# Mutating a minibinder against the HTLV-3 RNase H domain

The target is the RNase H type-1 domain of the Gag-Pro-Pol polyprotein from human T-cell leukemia virus 3.

Target sequence: INHAPCLFSDGSASKAAFIIWDRQVIHQQVLSLPSTCSAQAGELFGLLAGLQKSQPWVALNIFLDSKFLIGHLRRMALGAFPGPSTQCELHTQLLPLLQGKTVYVHHVRSHTLLQDPISRLNEATDALMLAPLL

Starting binder: WNLAKVKDPELRRRMLKELDRELDEELDKIDKGEIPAEILVIEISKLEGNEIEIAAYYIDPGGRRRPIYRGRLRLQ

Predicted complex (target, then binder):
Amino acid sequence: INHAPCLFSDGSASKAAFIIWDRQVIHQQVLSLPSTCSAQAGELFGLLAGLQKSQPWVALNIFLDSKFLIGHLRRMALGAFPGPSTQCELHTQLLPLLQGKTVYVHHVRSHTLLQDPISRLNEATDALMLAPLL
Amino acid sequence: WNLAKVKDPELRRRMLKELDRELDEELDKIDKGEIPAEILVIEISKLEGNEIEIAAYYIDPGGRRRPIYRGRLRLQ
């Protein structure tokens, strides 16, 4: 399980980003979001985009610092969908992308001074959403 | 415990609200460092038709698996 590729994702109201690491960074992307997007929708867009690039793998480590996403993944894992919401269509996109996979969801703390690789990659994902000249 | 088998909509809603509160409390404690983070594992298998099987469990810091759910869902 610890040898599976790693997906780090993050999002805001304006941007979504992910990094895929498998012994090195093999994919990374930042996406601009519509002006009507919430921060929670941005976090979900980042995860969905990362999962689309993770399709070949049967096992995946997912690292999130979003309580919203972790909570949703736990509810989905229990078959407990929330009622209708503006994010309902995005959640229905999640199941097909997880089909056939074993995903290991790690809750990481953000804004630490830790220098371990996981903390550094989580911070790098957040940094992708900043302008390159910042 | 299996929310997919709860037929009463009001009971299911109350159970979901209780689950949400418990999850929020647990995640807050993890963020504060009061308890160690456990890994949530979700295994999704395709069955025949539009049916899937979901198995979920935690892996604790000692590597022990603690099952929390197994069930089948029909996708629309």
């Amino acid at each position: 399980i610890n040898h599976a590729p790693c997906l780090f994702s993050d999002g805001s109201a304006s941007k979504a980003a992910f990094i895929i690491w498998d012994r090195q960074v093999i994919h990374q992307q930042v996406l601009s979001l519509p002006s009507t997007c919430s921060a929670q929708a941005g976090e979900l867009f980042g995860l969905l985009a990362g999962l689309q690039k993770s399709q070949p793998w049967v096992a995946l480590n997912i690292f999130l610092d979003s309580k919203f996403l972790i909570g949703h993944l736990r509810r989905m894992a229990l078959g407990a969908f929330p009622g209708p919401s503006t994010q309902c269509e995005l959640h229905t996109q999640l199941l097909p992308l997880l089909q056939g996979k074993t995903v290991y969801v790690h809750h990481v703390r953000s804004h630490t001074l830790l220098q371990d690789p996981i903390s550094r990659l989580n911070e790098a994902t957040d940094a992708l959403m900043l302008a390159p000249l910042l | 415990w299996n929310l997919a088998k709860v037929k009463d909509p009001e009971l299911r809603r109350r159970m979901l609200k209780e689950l949400d509160r418990e999850l929020d409390e647990e995640l807050d404690k993890i963020d504060k460092g009061e308890i160690p983070a456990e890994i949530l594992v979700i295994e999704i298998s395709k069955l025949e038709g539009n049916e899937i099987e979901i198995a979920a469990y935690y892996i604790d810091p000692g590597g022990r698996r603690r099952p929390i759910y197994r069930g089948r869902l029909r996708l629309q």

All structures and binding outcomes here are computed predictions, not measurements.

Mutant 1. With I44N, predicted binding comes out slightly weaker than for the starting design, which remains the incumbent, or best design so far. Ile44, on the binder's first strand, rests against target Leu98 and Gln99 and pairs its backbone with Gly100 and Lys101. Asparagine keeps these contacts and adds hydrogen bonds to the target backbone at Leu98 and Lys101. Those bonds may not repay the cost of taking a polar group out of water.

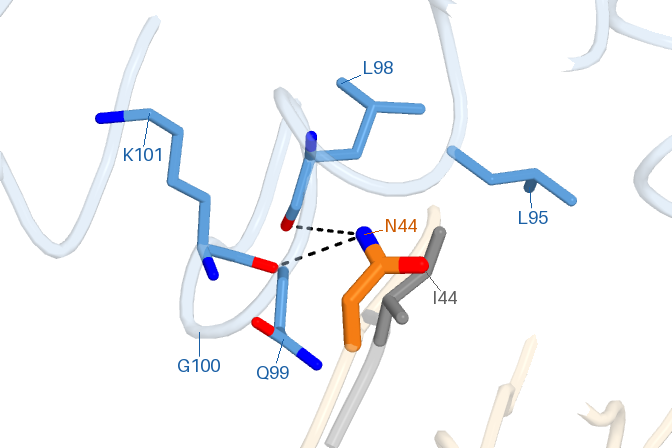
I44N near target Leu98, Gln99 and Lys101, with the old side chain gray, the new one orange and target residues blue. Dashes in these pictures mark polar contacts in a single prediction; some don't hold up in repeat predictions, and the text doesn't count them.

Mutant 2. The predicted change in binding for L40K is a large decrease. Binder Leu40, on the same strand, lies against target Leu73 and Arg74 and shares a backbone hydrogen bond with Val105. The mutant cannot be placed reliably on the target, so its contacts are unknown. A positive charge is probably unwelcome between a leucine and an arginine.

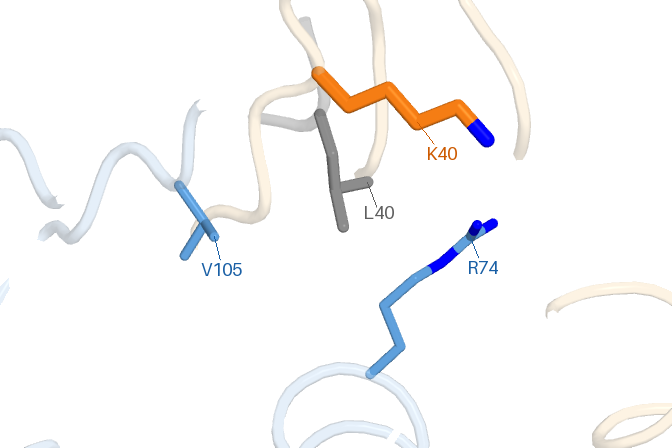
L40K near target Arg74 and Val105, with the old binder laid onto the new pose.

Mutant 3. Once D31E/Y69F is introduced, the modelled interaction weakens. On the binder's helix, Glu31 keeps the salt bridge to target Lys67 but loses aspartate's hydrogen bond to His107. On its third strand, Phe69 still touches target Ala77 and Leu78 and adds Gly79. The lost bond could matter, but the two mutations cannot be judged separately.

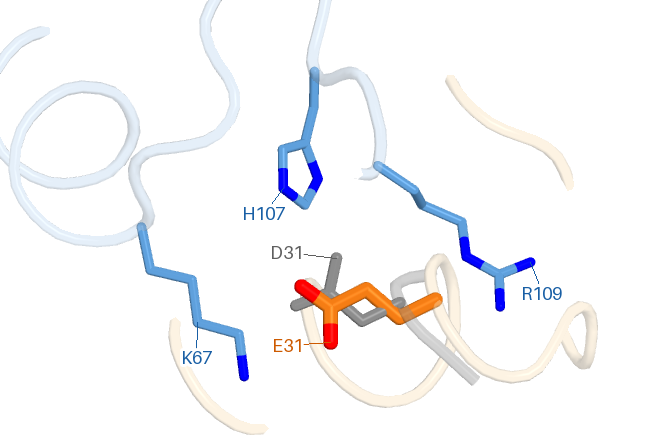
D31E beside target Lys67, His107 and Arg109.

Mutant 4. Set against the incumbent, L40V is predicted to bind more weakly. Valine keeps the backbone bond to target Val105 and the contact with Arg74, but no longer reaches Leu73. The binder also shifts, bringing its helix to target Trp21 and breaking salt bridges to Arg74 and Arg75. Together with L40K, this suggests that position 40 needs both hydrophobicity and reach.

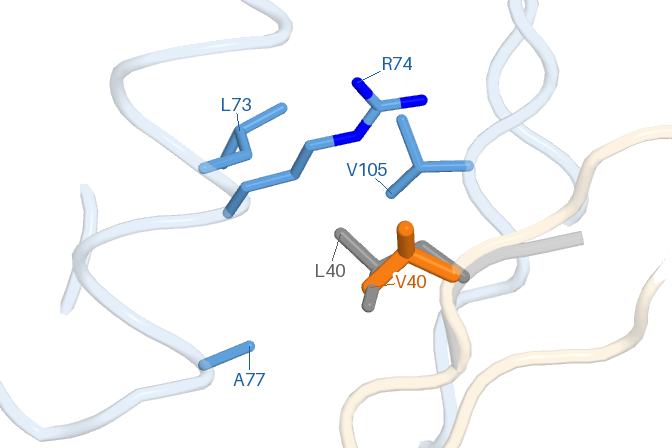
L40V among target Leu73, Arg74, Ala77 and Val105.

Mutant 5. The computed verdict on L19M is that it makes little difference. Methionine on the binder's helix touches target Leu78 just as leucine does, so one hydrophobic side chain apparently stands in for the other. The mutation is not kept.

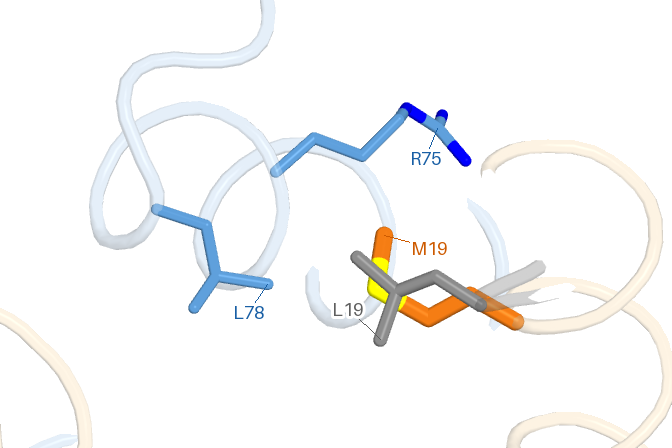
L19M beside target Arg75 and Leu78.

Mutant 6. With K46R/E48G, predicted binding comes out weaker than for the incumbent. On the binder's first strand, Lys46 leans on target Gln99, whereas arginine only grazes it. Position 48 has no lasting target contact in either form. The looser contact may be responsible, or glycine's flexibility may unsettle the strand.

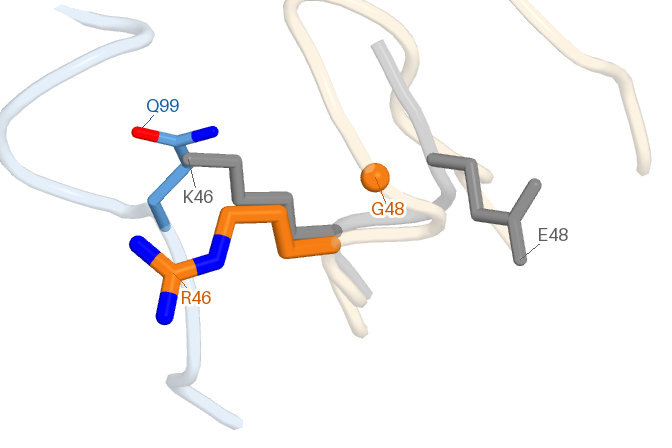
K46R/E48G with target Gln99.

Mutant 7. For I59T/Y69R, the expected change in binding is a steep drop. In the incumbent, Ile59 on the second strand meets target Tyr104, while binder Tyr69 covers target Ala77 and Leu78. The mutant yields no trustworthy pose. Making both hydrophobic contacts more polar is a plausible cause, though either mutation could dominate.

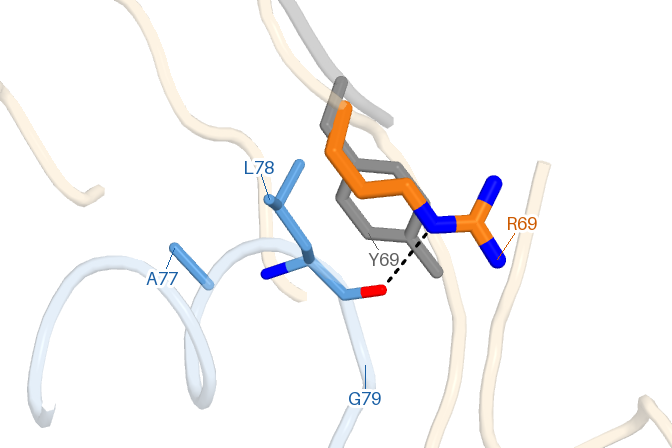
Y69R near target Ala77, Leu78 and Gly79.

Mutant 8. Once D24R/Y69W is introduced, the predicted interaction strengthens, and this mutant becomes the incumbent. Asp24 on the binder's helix has no steady partner, but Arg24 hydrogen-bonds to the target backbone at Asn2 and Ala4, a job suited to its long side chain and many donors. Binder Trp69 keeps target Ala77 and Leu78 and adds Gly79. The pose shifts too: the helix gives up salt bridges to target Arg74 and Arg75 and settles against Trp21, while binder Trp1 meets target Leu121 and Ala124. This new hydrophobic packing may explain the gain, which cannot be assigned to either mutation alone.

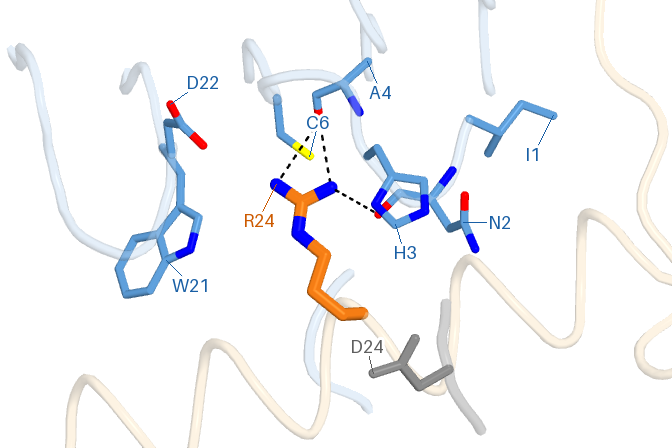
D24R near target Asn2, Ala4 and Trp21, with the old binder laid onto the new pose.

Mutant 9. Compared with the incumbent, R24D/W69F is expected to bind more weakly. Binder Asp24 loses the bonds to target Asn2 and Ala4, and binder Phe69 lets go of target Ala77. The pose moves again, with binder Leu16 leaving target Trp21 for Ala80 and Phe81. That fits a role for arginine in positioning the helix, although the smaller ring at position 69 may contribute.

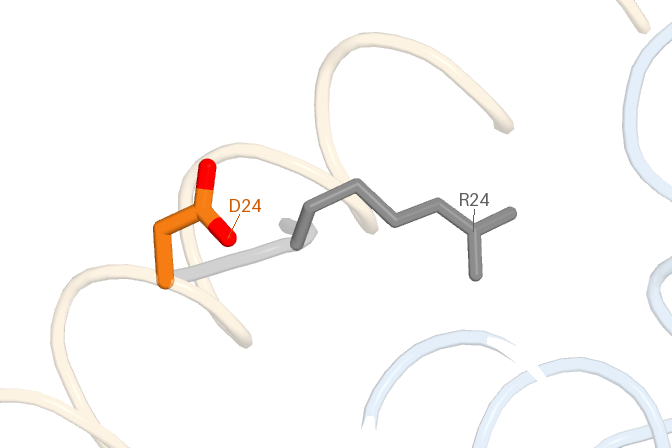
R24D with the old binder laid onto the new pose and no target residue close enough to draw.

Mutant 10. The prediction for I39T is unfavorable. On the binder's first strand, threonine retains isoleucine's contacts with target Tyr104 and His106 and adds a hydrogen bond to the histidine. As at position 44, an extra bond brings no improvement, perhaps because these rings are better covered by a fully nonpolar side chain.

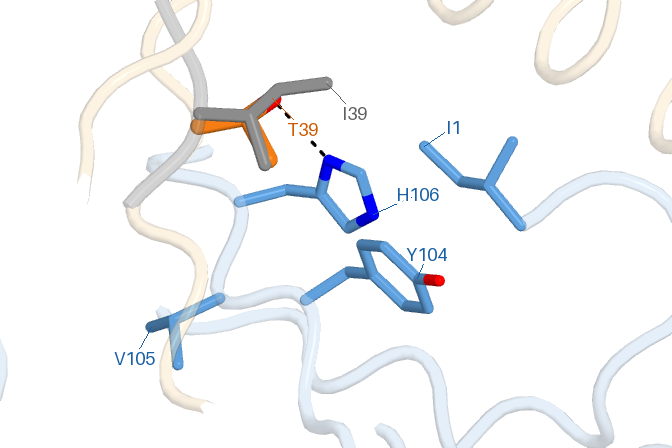
I39T beside target Ile1, Tyr104 and His106.

Mutant 11. With L16I, modelled binding comes out about equal to the incumbent's. Both isomers at this helix position sit against target Trp21, and isoleucine also touches Gln24. The position seems to tolerate different branching, and the binder keeps Leu16.

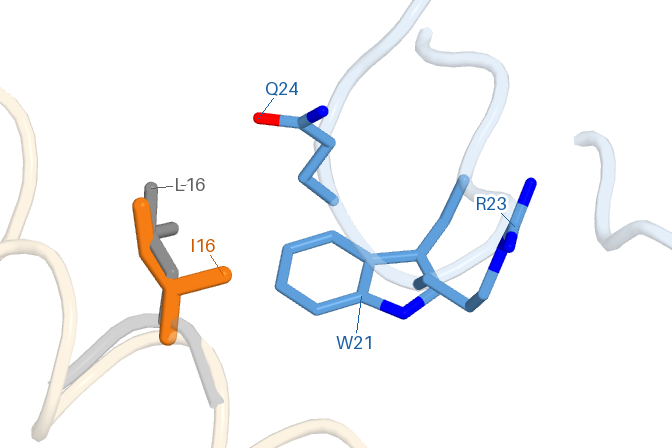
L16I near target Trp21, Arg23 and Gln24.

Mutant 12. The predicted change in binding for L19M/E26Y is an increase, and both helix mutations join the incumbent. Binder Met19 keeps target Trp21 and Pro117 while trading Leu121 for Arg120. Binder Glu26 sits close to the like charge of target Asp116; tyrosine instead lies against that aspartate and retains Pro117 and Ile118. Relief of repulsion is an appealing explanation. However, L19M was neutral only in the earlier pose, so it may contribute here.

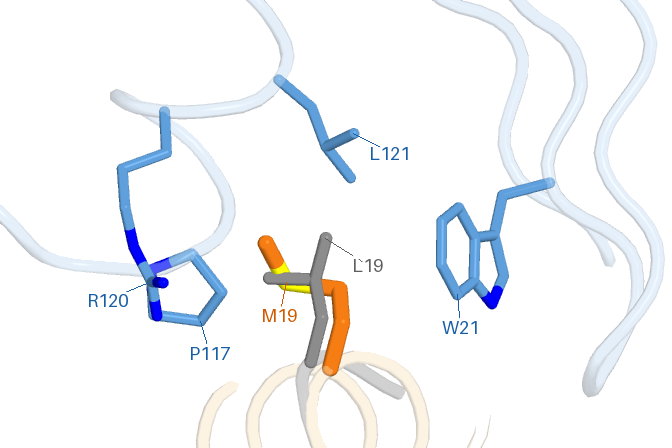
L19M among target Trp21, Pro117, Arg120 and Leu121.

Mutant 13. Once R24D/I39T is introduced, the computed interaction weakens sharply. Binder Thr39 again hydrogen-bonds to target His106, while binder Asp24 loses target Asn2 and Ala4 and merely brushes Lys67. The binder shifts, and its Trp1, Leu16 and Met19 all leave target Trp21. Both mutants that restore Asp24 thus lose packing there, which supports a positioning role for arginine, though I39T is already unfavorable by itself.

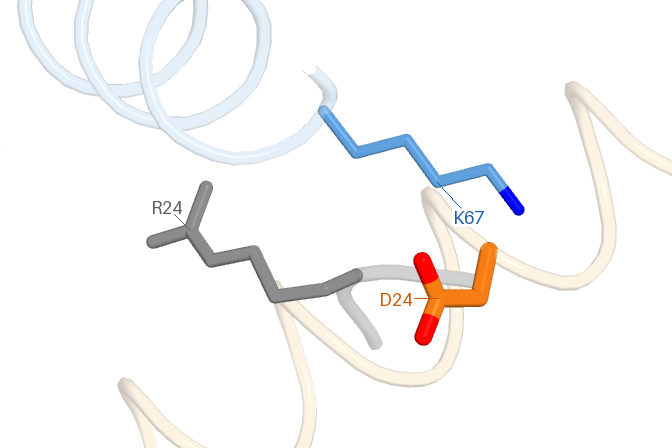
R24D near target Lys67, with the old binder laid onto the new pose.

Mutant 14. Side by side, L23I/E43R and the incumbent are predicted to bind about the same. Ile23 on the binder's helix preserves contacts with target Trp21 and Pro117. Arg43 on its first strand touches target Thr102 as glutamate does, hinting that charge matters little to that contact. Neither mutation is carried forward.

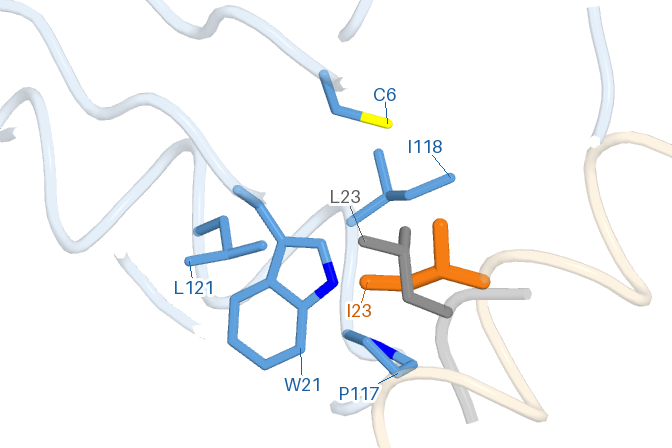
L23I near target Trp21, Pro117 and Ile118.

Mutant 15. The computed verdict on A37E/L73F is detrimental. In a binder loop, Ala37 has no regular target contact, and glutamate only skims target His107 and Arg109. On the binder's third strand, Phe73 keeps leucine's contact with target Phe81 and adds Leu95. These local changes do not explain the decline, although binder Arg24 also loses its bond to target Asn2.

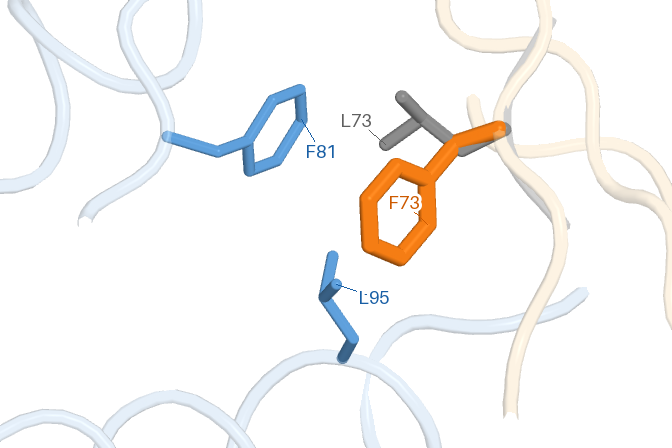
Binder L73F beside target Phe81 and Leu95.

Mutant 16. With W69N, predicted binding comes out slightly stronger than for the incumbent, and the mutation is kept. Binder Trp69 rests on target Leu78 and Gly79. Asparagine retains the Leu78 contact and hydrogen-bonds to the backbone of target Ala77. A small, well-placed amide apparently serves at least as well here as a large ring.

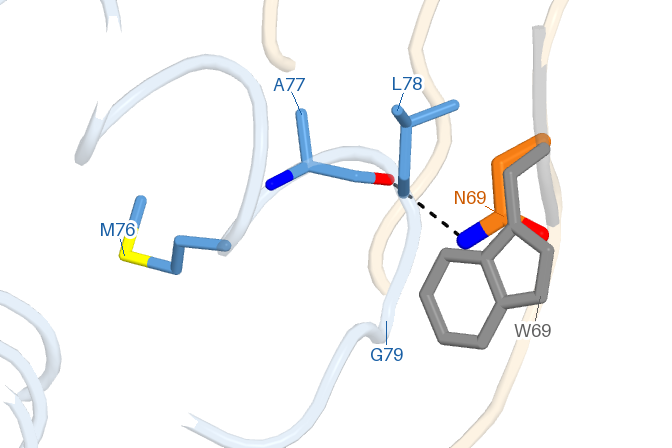
W69N beside target Ala77, Leu78 and Gly79.

Mutant 17. For L73F alone, the predicted change in binding is negligible. Binder Leu73 now hardly reaches target Leu95, while phenylalanine lies against Gly79 and Phe81. The added contact brings no evident benefit, so leucine stays. This casts suspicion on A37E in mutant 15, though the incumbent has since changed.

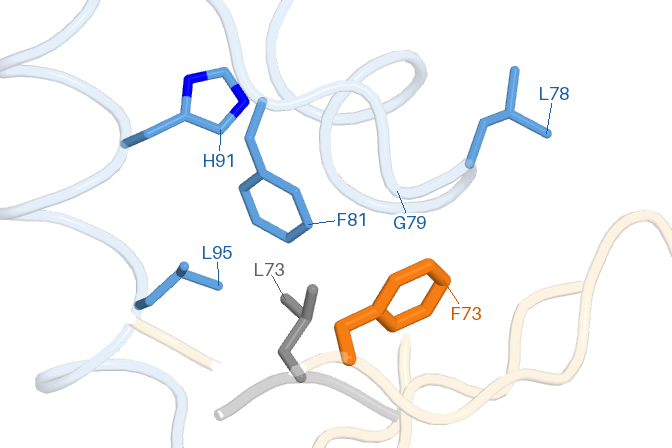
Binder L73F near target Gly79, Phe81 and Leu95.

The best design overall is mutant 16, which carries L19M/D24R/E26Y/Y69N relative to the start. Its predicted binding is far better than the starting design's, and its modelled interface is moderately confident.

Final binder: WNLAKVKDPELRRRMLKEMDRELREYLDKIDKGEIPAEILVIEISKLEGNEIEIAAYYIDPGGRRRPINRGRLRLQ

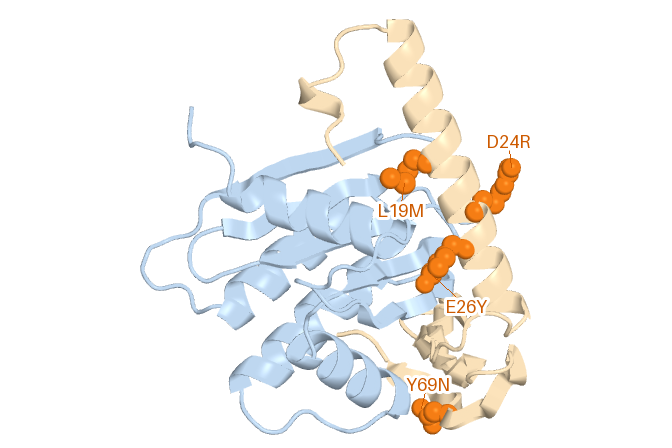
The final complex, with the target pale blue, the binder pale orange and side chains that differ from the start as orange spheres.

The predictions favor a binder whose first strand pairs its backbone with the target's Gly100 to Val105 stretch and covers the neighboring surface with hydrophobic side chains. Binder Ile39 lies on target Tyr104 and His106, binder Leu40 and Ile42 on target Leu73, and binder Ile44 on target Leu98. Leucine is preferred at position 40, where both a shorter and a charged side chain fare worse.

The helix supplies a second surface, with nonpolar side chains at binder positions 16, 19 and 23 around target Trp21 and Pro117. The favored combination includes neutral Tyr26 beside target Asp116, and Arg24, which may help position the helix although it is not among the final model's steady contacts. Each arrived with another mutation, so their individual roles remain inferences. At binder position 69, an asparagine that reaches the target backbone has a slight edge over tryptophan.

The predictions argue against a return to aspartate at binder position 24, a lysine at 40, and the paired polar replacements I59T/Y69R. They also disfavor trading the isoleucines at 39 and 44 for polar side chains, even when the trade adds hydrogen bonds.